Target, the transcription elongation factor GreA from *Teredinibacter turnerae* (possibly one domain of it): MTTRFDTWMTARWRRELEANLSSLPDTDAAELRTRLASATVVDNDDIMGGRVQFGSLVTVFSIDEEEEQSFQIVSSDESLSGRGLLDQRSPLAQALFGAREGEVVRVLLQNGSNCDYEVTHINVPV
Starting binder, a 65-residue minibinder: SKLEKEKAKLRWKFNMRMRILRRLDASGDTSESVRELKQKILKKGKKENPEFVLEYNKSKAEASQ

Co-folded model of the target and the binder:
């Protein structure tokens, strides 16, 4: 069975979910506990900074739009919780994994055209 | 001022295009996808600044000395 939730989770998001457990209906709380028990938690110390990985703070330059964007790559649910968070399942995040600063990644859009991005900075979030 | 911010943005885009092109040249990648990417960047640069291609060629020649 395919996992409904991402296995990777930031330490920040884990603490947020744990803090809110008691406010959930019993069935939702049970599901969340199962997810928390099976999650691989990524702490700031686990982020190496040489290549884009889960939890990286990444700045990209869109070659097509000629604009800069910054975001942290996080789990799908955490990406909905605030600004500046990129869903690790998104096409952009998937294209970015493993990239070094200065590399250009190509993202295929639904309309069949490509968007190209240069990785300008890879940082560890605080 | 608004005018100074717009000039700075154009200069920044010019510099970003140039930097990316130089990195692509330095990579040694001669694939069709890289050639297409370079042409896209060159076209955008030329549209915004008629001297862009000349400056790129000058920079490229200096790098290969």
């Amino acid at each position: 069975m395919t996992t409904r939730f991402d296995t990777w989770m930031t330490a920040r998001w884990r603490r947020e979910l744990e803090a809110n457990l008691s406010s959930l209906p019993d069935t939702d709380a049970a599901e969340l506990r199962t997810r928390l028990a099976s999650a691989t938690v990524v702490d700031n110390d686990d982020i190496m900074g040489g290549r884009v990985q889960f939890g990286s703070l990444v700045t990209v330059f869109s070659i097509d739009e000629e604009e800069e964007q910054s975001f942290q790559i996080v789990s799908s649910d955490e990406s909905l919780s605030g600004r500046g968070l990129l869903d690790q399942r998104s096409p952009l995040a998937q294209a970015l994994f493993g990239a070094r600063e200065g590399e250009v990644v190509r993202v295929l859009l639904q309309n069949g055209s490509n968007c190209d991005y240069e990785v300008t900075h890879i940082n560890v979030p605080v | 001022s608004k005018l100074e911010k717009e000039k700075a943005k154009l200069r920044w885009k010019f510099n970003m295009r140039m930097r990316i092109l130089r990195r692509l040249d330095a990579s040694g990648d001669t694939s069709e996808s890289v050639r297409e990417l370079k042409q896209k960047i060159l076209k955008k640069g030329k549209k915004e600044n008629p001297e862009f291609v000349l400056e790129y060629n000058k920079s490229k020649a200096e790098a290969s000395q």

The binder met the target through two helices. On the target, the site was built mostly from strands, with F61, E66, E67, E68, G102, V104, R106, N114, D116, E118 and T120 on strands and I63 and D64 in loops. It was strongly acidic, with a few hydrophobic residues (F61, I63, V104) and one basic residue, R106. From helix 1, the binder's W12, M16 and I20 covered F61, R17 paired with E66, and R19 and R23 paired with E118. From helix 2, L37 and I41 covered I63, K40 paired with D64 and D116, and K44 lay over D64 and E66. Every structure and every binding outcome described here was computed, not measured at the bench. Each step was judged against the template, the best design up to that point.

The first step made two changes, R23L on helix 1 and K44Y on helix 2. Our model suggests that the pair strongly hinders recognition of the target. In the template, R23 lay against G102 and formed a salt bridge with E118, while K44 touched D64 and E66 and hydrogen-bonded to the backbone of D64. The double variant gave no reliable pose, so its new contacts are unknown. Both changes removed a positive charge from an acidic site, which may be why it fared badly, but the two cannot be separated. The template was kept.

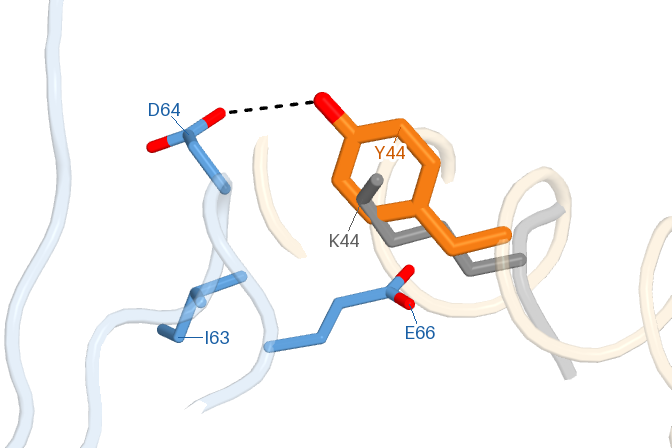
Close-up of K44Y, with the old side chain in gray, the new one in orange and the target's I63, D64 and E66 in blue. Only one of the repeated predictions is pictured each time, with dashes for its possible hydrogen bonds; the discussion ignores those that don't recur across predictions.

The next step made one change, R23F. R23F binding outlook: likely negative, and by a large margin. R23 had paired with the target's E118 and rested on G102. No dependable pose was found for F23, but phenylalanine is uncharged and could not have replaced the salt bridge, a plausible reason for the predicted loss. The template was unchanged.

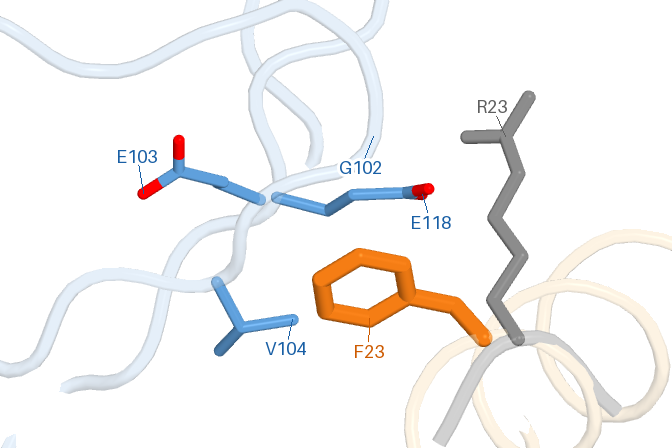
Close-up of R23F, with the target's G102, E103, V104 and E118.

The third step was K40G, in helix 2. Per the run, K40G appears to compromise binding severely. K40 had formed salt bridges with the target's D64 and D116, although it also sat near the like charge of R106. Glycine has no side chain with which to reach either acid, and the model did not settle on a pose for the variant. Losing both charge pairs probably explains much of the result. K40 stayed.

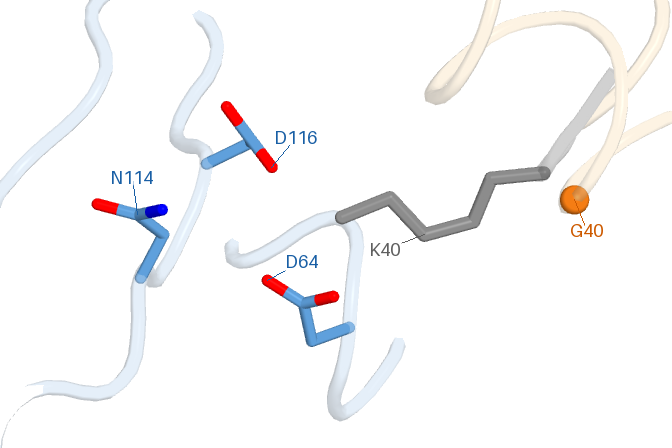
Close-up of K40G, with the target's D64, N114 and D116.

The fourth step was K44M. With K44M, the overall complex seems much more loosely bound, according to the prediction. M44 still lay against D64 and E66, but the hydrogen bond from K44 to the backbone of D64 was gone. Elsewhere, the binder's K13 picked up a salt bridge with E66, which evidently did not compensate. Methionine is close to lysine in length but has no charge, so contact alone was probably not enough beside two acids. The change was dropped.

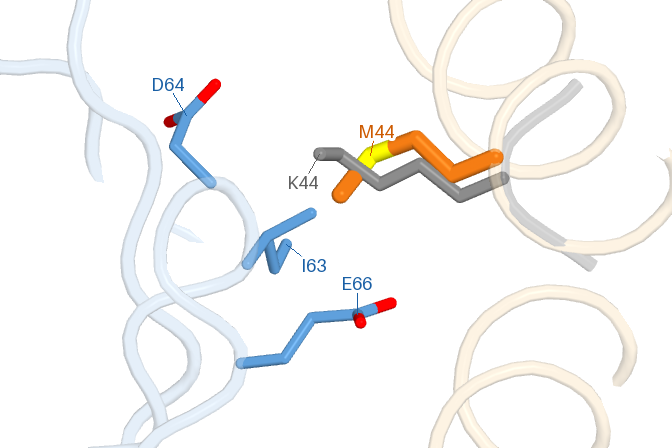
Close-up of K44M, with the target's I63, D64 and E66.

The fifth step was K13Q, on helix 1. When introduced into this binder, K13Q is predicted to improve binding to the target. In the template, K13 merely rested on E66. Q13 kept that contact and added a hydrogen bond from its side chain to the backbone of E66. Glutamine is polar but uncharged, and the new hydrogen bond may be what helped. K13Q was carried forward into the template.

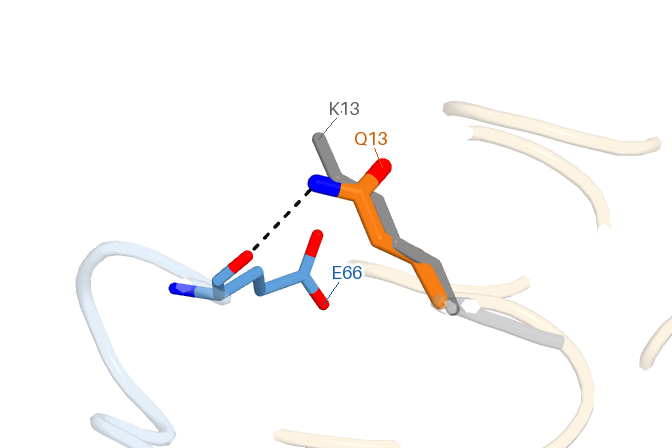
Close-up of K13Q, with the target's E66.

The sixth step, K40R, kept the positive charge but enlarged the side chain. Our model suggests that K40R strongly hinders recognition of the target. R40 preserved the salt bridges with D64 and D116, and the binder's L24 gained contact with V104. On helix 1, however, K9 lost its salt bridge with E67, and Q13 lost both its contact with E66 and its hydrogen bond to that residue's backbone. R40 also lay near the like charge of R106, but so had the starting lysine, so that alone is a weak explanation. The losses on helix 1 are the likelier one. K40 was retained.

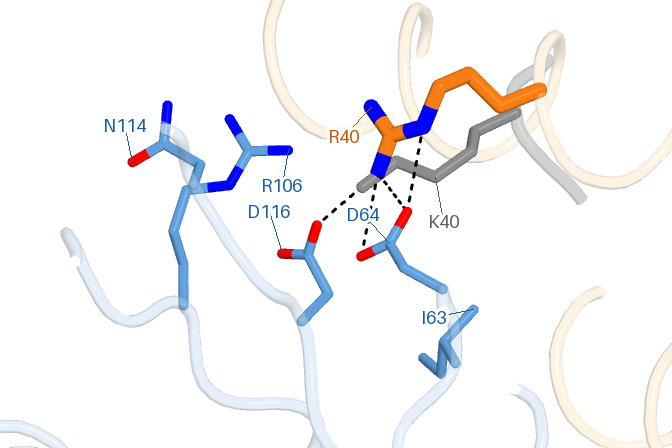
Close-up of K40R, with the target's I63, D64, R106, N114 and D116.

The seventh step was L37I, on helix 2. L37I binding outlook: likely positive. L37 had touched I63, V104 and D116; I37 gave up I63, kept the other two and added R106. Nearby, L24 came to rest on V104, and the binder's E36 formed a salt bridge with R106. Isoleucine is as hydrophobic as leucine but differently shaped, and the benefit may have come largely through these neighbors. L37I joined the template.

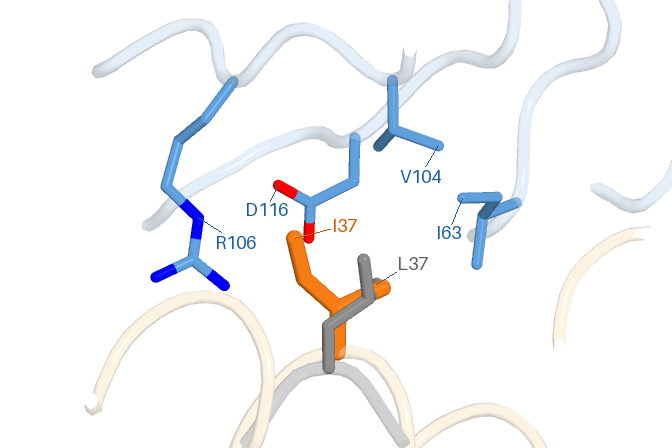
Close-up of L37I, with the target's I63, V104, R106 and D116.

The eighth step combined Q13E with K40R. Per the run, the pair appears to compromise binding severely. In the template, Q13 hydrogen-bonded to the backbone of E66, and K40 paired with D64 and D116. The model gave no trustworthy pose for the variant. E13 would bring a negative charge close to the target's E66, which should be unfavorable, but K40R had already scored badly by itself, so the share due to Q13E is unknown. Neither change was kept.

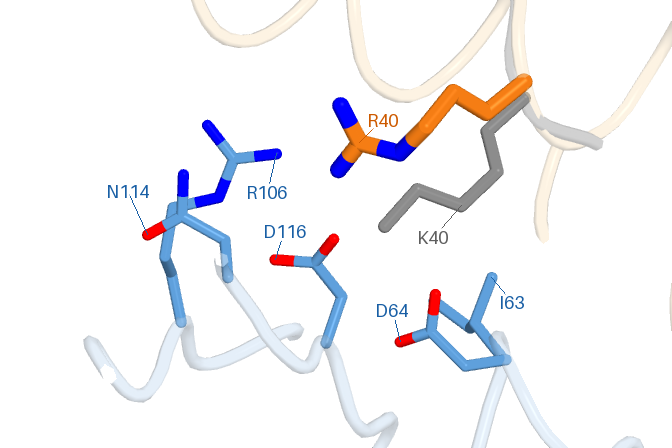
Close-up of K40R, laid onto the earlier design's pose, with the target's I63, D64, R106, N114 and D116.

The ninth step paired I37W with K44R. With both in place, the overall complex seems much more loosely bound in the prediction. I37 had lain against V104, R106 and D116, and K44 had held the backbone of D64 while touching D64 and E66. No clear pose emerged. K44R preserves the charge, whereas I37W adds considerable bulk, so crowding is a possible cause, though this step could not assign it to either residue. The template stood.

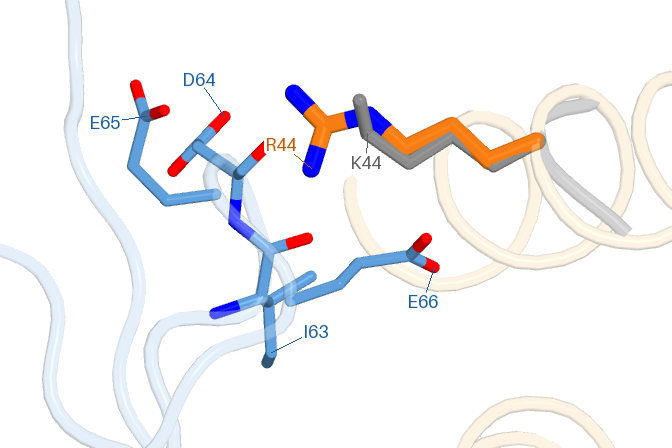
Close-up of K44R, laid onto the earlier design's pose, with the target's I63, D64, E65 and E66.

The tenth step was I37R. When introduced into this binder, I37R is predicted to impair binding to the target badly. It replaced a hydrophobic side chain resting on V104, R106 and D116 with a positively charged one. The variant's pose was too uncertain to read. D116 might have welcomed the charge, but R106 would repel it, and the hydrophobic contact with V104 would suffer. I37 was kept.

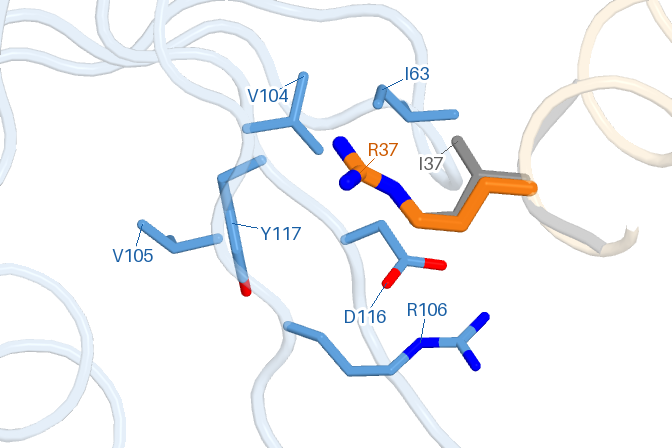
Close-up of I37R, laid onto the earlier design's pose, with the target's I63, V104, V105, R106, D116 and Y117.

The eleventh step, I37Q, tested the same position without a charge. Our model suggests that I37Q strongly hinders recognition of the target. Again the contacts of I37 with V104, R106 and D116 had no reliable counterpart in the variant, whose pose was unclear. Since glutamine is neutral, charge repulsion cannot be the reason here; its polarity, poorly suited to V104, is a likelier one. The template did not change.

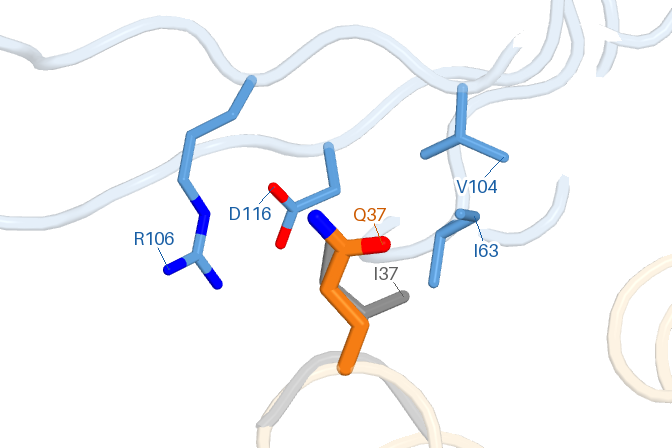
Close-up of I37Q, laid onto the earlier design's pose, with the target's I63, V104, R106 and D116.

The twelfth step combined Q13K, which restored the starting residue, with R23N. Binding outlook for the pair: likely neutral. K13 still rested on E66 but lost the hydrogen bond to its backbone. N23, shorter and uncharged, made only marginal contact with G102 and E118 and no longer had the salt bridge. K9 lost its salt bridge with E67, and W12 its contact with that residue. The contacts do not explain why so many losses cost so little. With no predicted gain, the pair was not adopted.

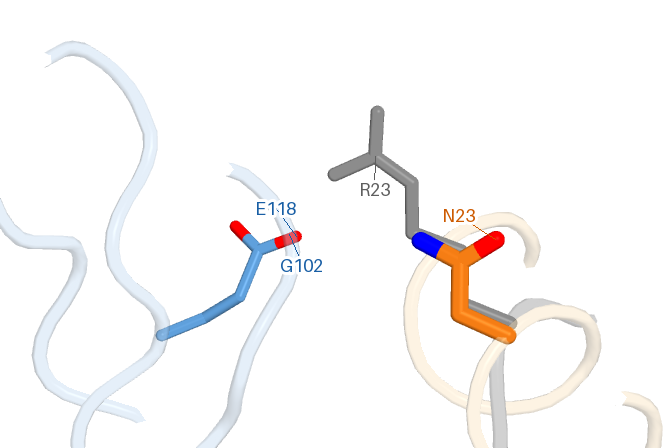
Close-up of R23N, with the target's G102 and E118.

The thirteenth step made two changes on helix 1, K9H and I20L. Per the run, the pair appears to compromise binding severely. K9 had paired with E67, but H9 held no lasting contact. L20 kept F61 and E118 but lost I63. W12 let go of E67 and E68, and Q13 exchanged its hydrogen bond to the backbone of E66 for one to E66 itself. New hydrogen bonds from K40 to the backbone of N114 and from K44 to that of I63 did not rescue the design. Histidine is a weaker positive charge than lysine, so the lost pairing with E67 may have mattered, but I20L could be equally responsible. Both were dropped.

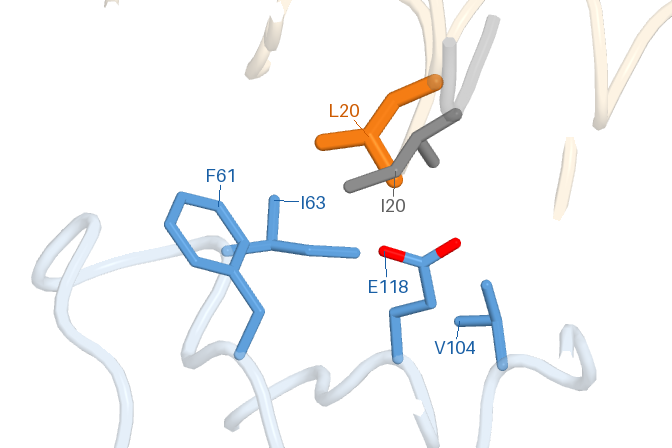
Close-up of I20L, with the target's F61, I63, V104 and E118.

The fourteenth step joined I20L to I37E. With this pair, the overall complex seems much more loosely bound, again by prediction. I20 had covered F61 and I63 and touched E118; I37 had lain on V104, R106 and D116. The variant had no well-defined pose. E37 would put a negative charge near D116 and in place of a hydrophobic contact, a reasonable suspect, though I20L was not tested separately. The template was retained.

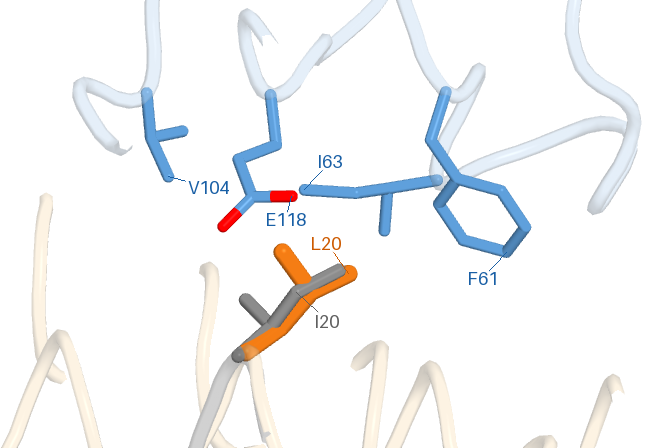
Close-up of I20L, laid onto the earlier design's pose, with the target's F61, I63, V104 and E118.

The fifteenth step made two more changes on helix 1, R17K and R19G. When introduced into this binder together, they are predicted to improve binding to the target. K17 kept the salt bridge with E66 and also lay against it. G19 made no lasting contact, so the salt bridge from R19 to E118 was lost, and R23 moved off G102. K44 exchanged its packing against E66 for a salt bridge with it. E118 still had R23 as a partner, which may be why losing R19 was tolerated. The two changes cannot be credited separately, and both entered the template.

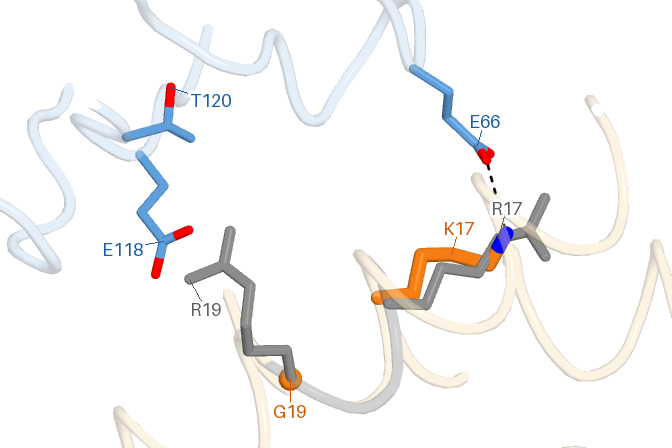
Close-up of R17K and R19G, with the target's E66, E118 and T120.

The sixteenth step was I37W, now by itself. Our model suggests that I37W strongly hinders recognition of the target. W37 still touched V104 and D116 and even gained a hydrogen bond to D116, but it lost R106. The whole pose shifted, and L24 came away from V104. Tryptophan is much larger than isoleucine, so the site probably had no room for it without disturbing its surroundings. I37 remained.

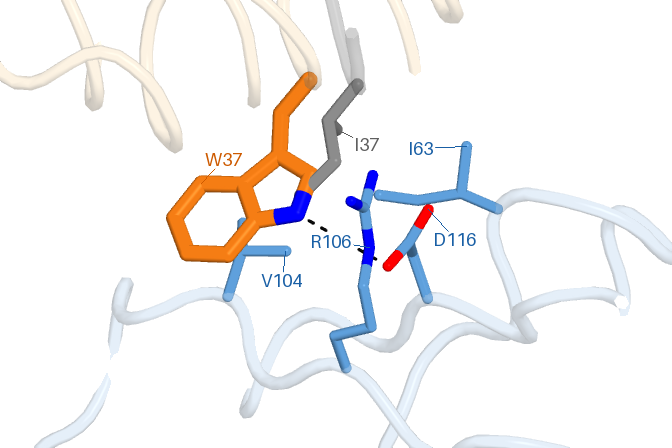
Close-up of I37W, with the target's I63, V104, R106 and D116.

The best design was therefore the template from the fifteenth step, which carried K13Q, R17K, R19G and L37I and was predicted to bind far better than the starting design.

Final binder: SKLEKEKAKLRWQFNMKMGILRRLDASGDTSESVREIKQKILKKGKKENPEFVLEYNKSKAEASQ

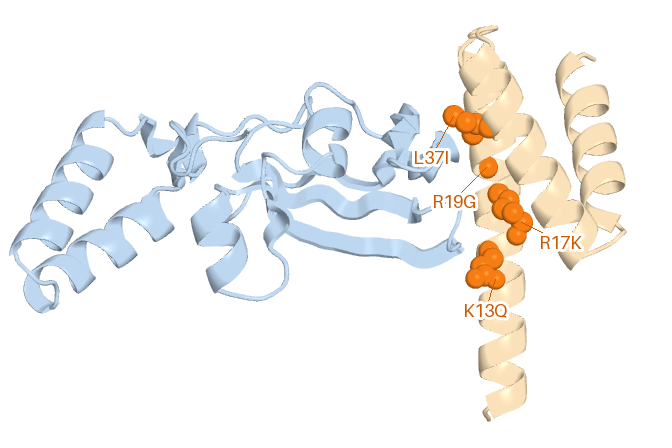
The whole final complex, with the target in pale blue, the binder in pale orange and the side chains that differ from the start as orange spheres.

The predictions favor a binder that answers this site's acids with well-placed polar and basic side chains and its hydrophobic patch with compact ones. Position 40 wants lysine, pairing with D64 and D116: glycine and arginine each did badly alone, so charge is necessary but not sufficient. Position 44 also favors lysine, near D64 and E66. Methionine failed there alone, while tyrosine and arginine failed only in company, so the case against those two is less certain.

Position 37 wants a hydrophobic side chain of modest size against V104. Isoleucine surpassed leucine, while tryptophan, arginine and glutamine each failed alone; glutamate failed alongside I20L. At position 13, glutamine improved on lysine, apparently through the backbone of E66, and a negative charge there looks unwise, though it was tried only with K40R. Lysine at 17 and glycine at 19 are favored as a pair.

At position 23, arginine pairs with E118 and phenylalanine should be avoided, yet asparagine was tolerated alongside Q13K, so the salt bridge may not be essential. Lysine at 9, facing E67, and isoleucine at 20, over F61 and I63, are sensible to keep, although their replacements were tried only in combination. W12, M16, L24 and I41 complete the modelled hydrophobic contact, but they were never varied, so their importance remains an inference from the contacts alone.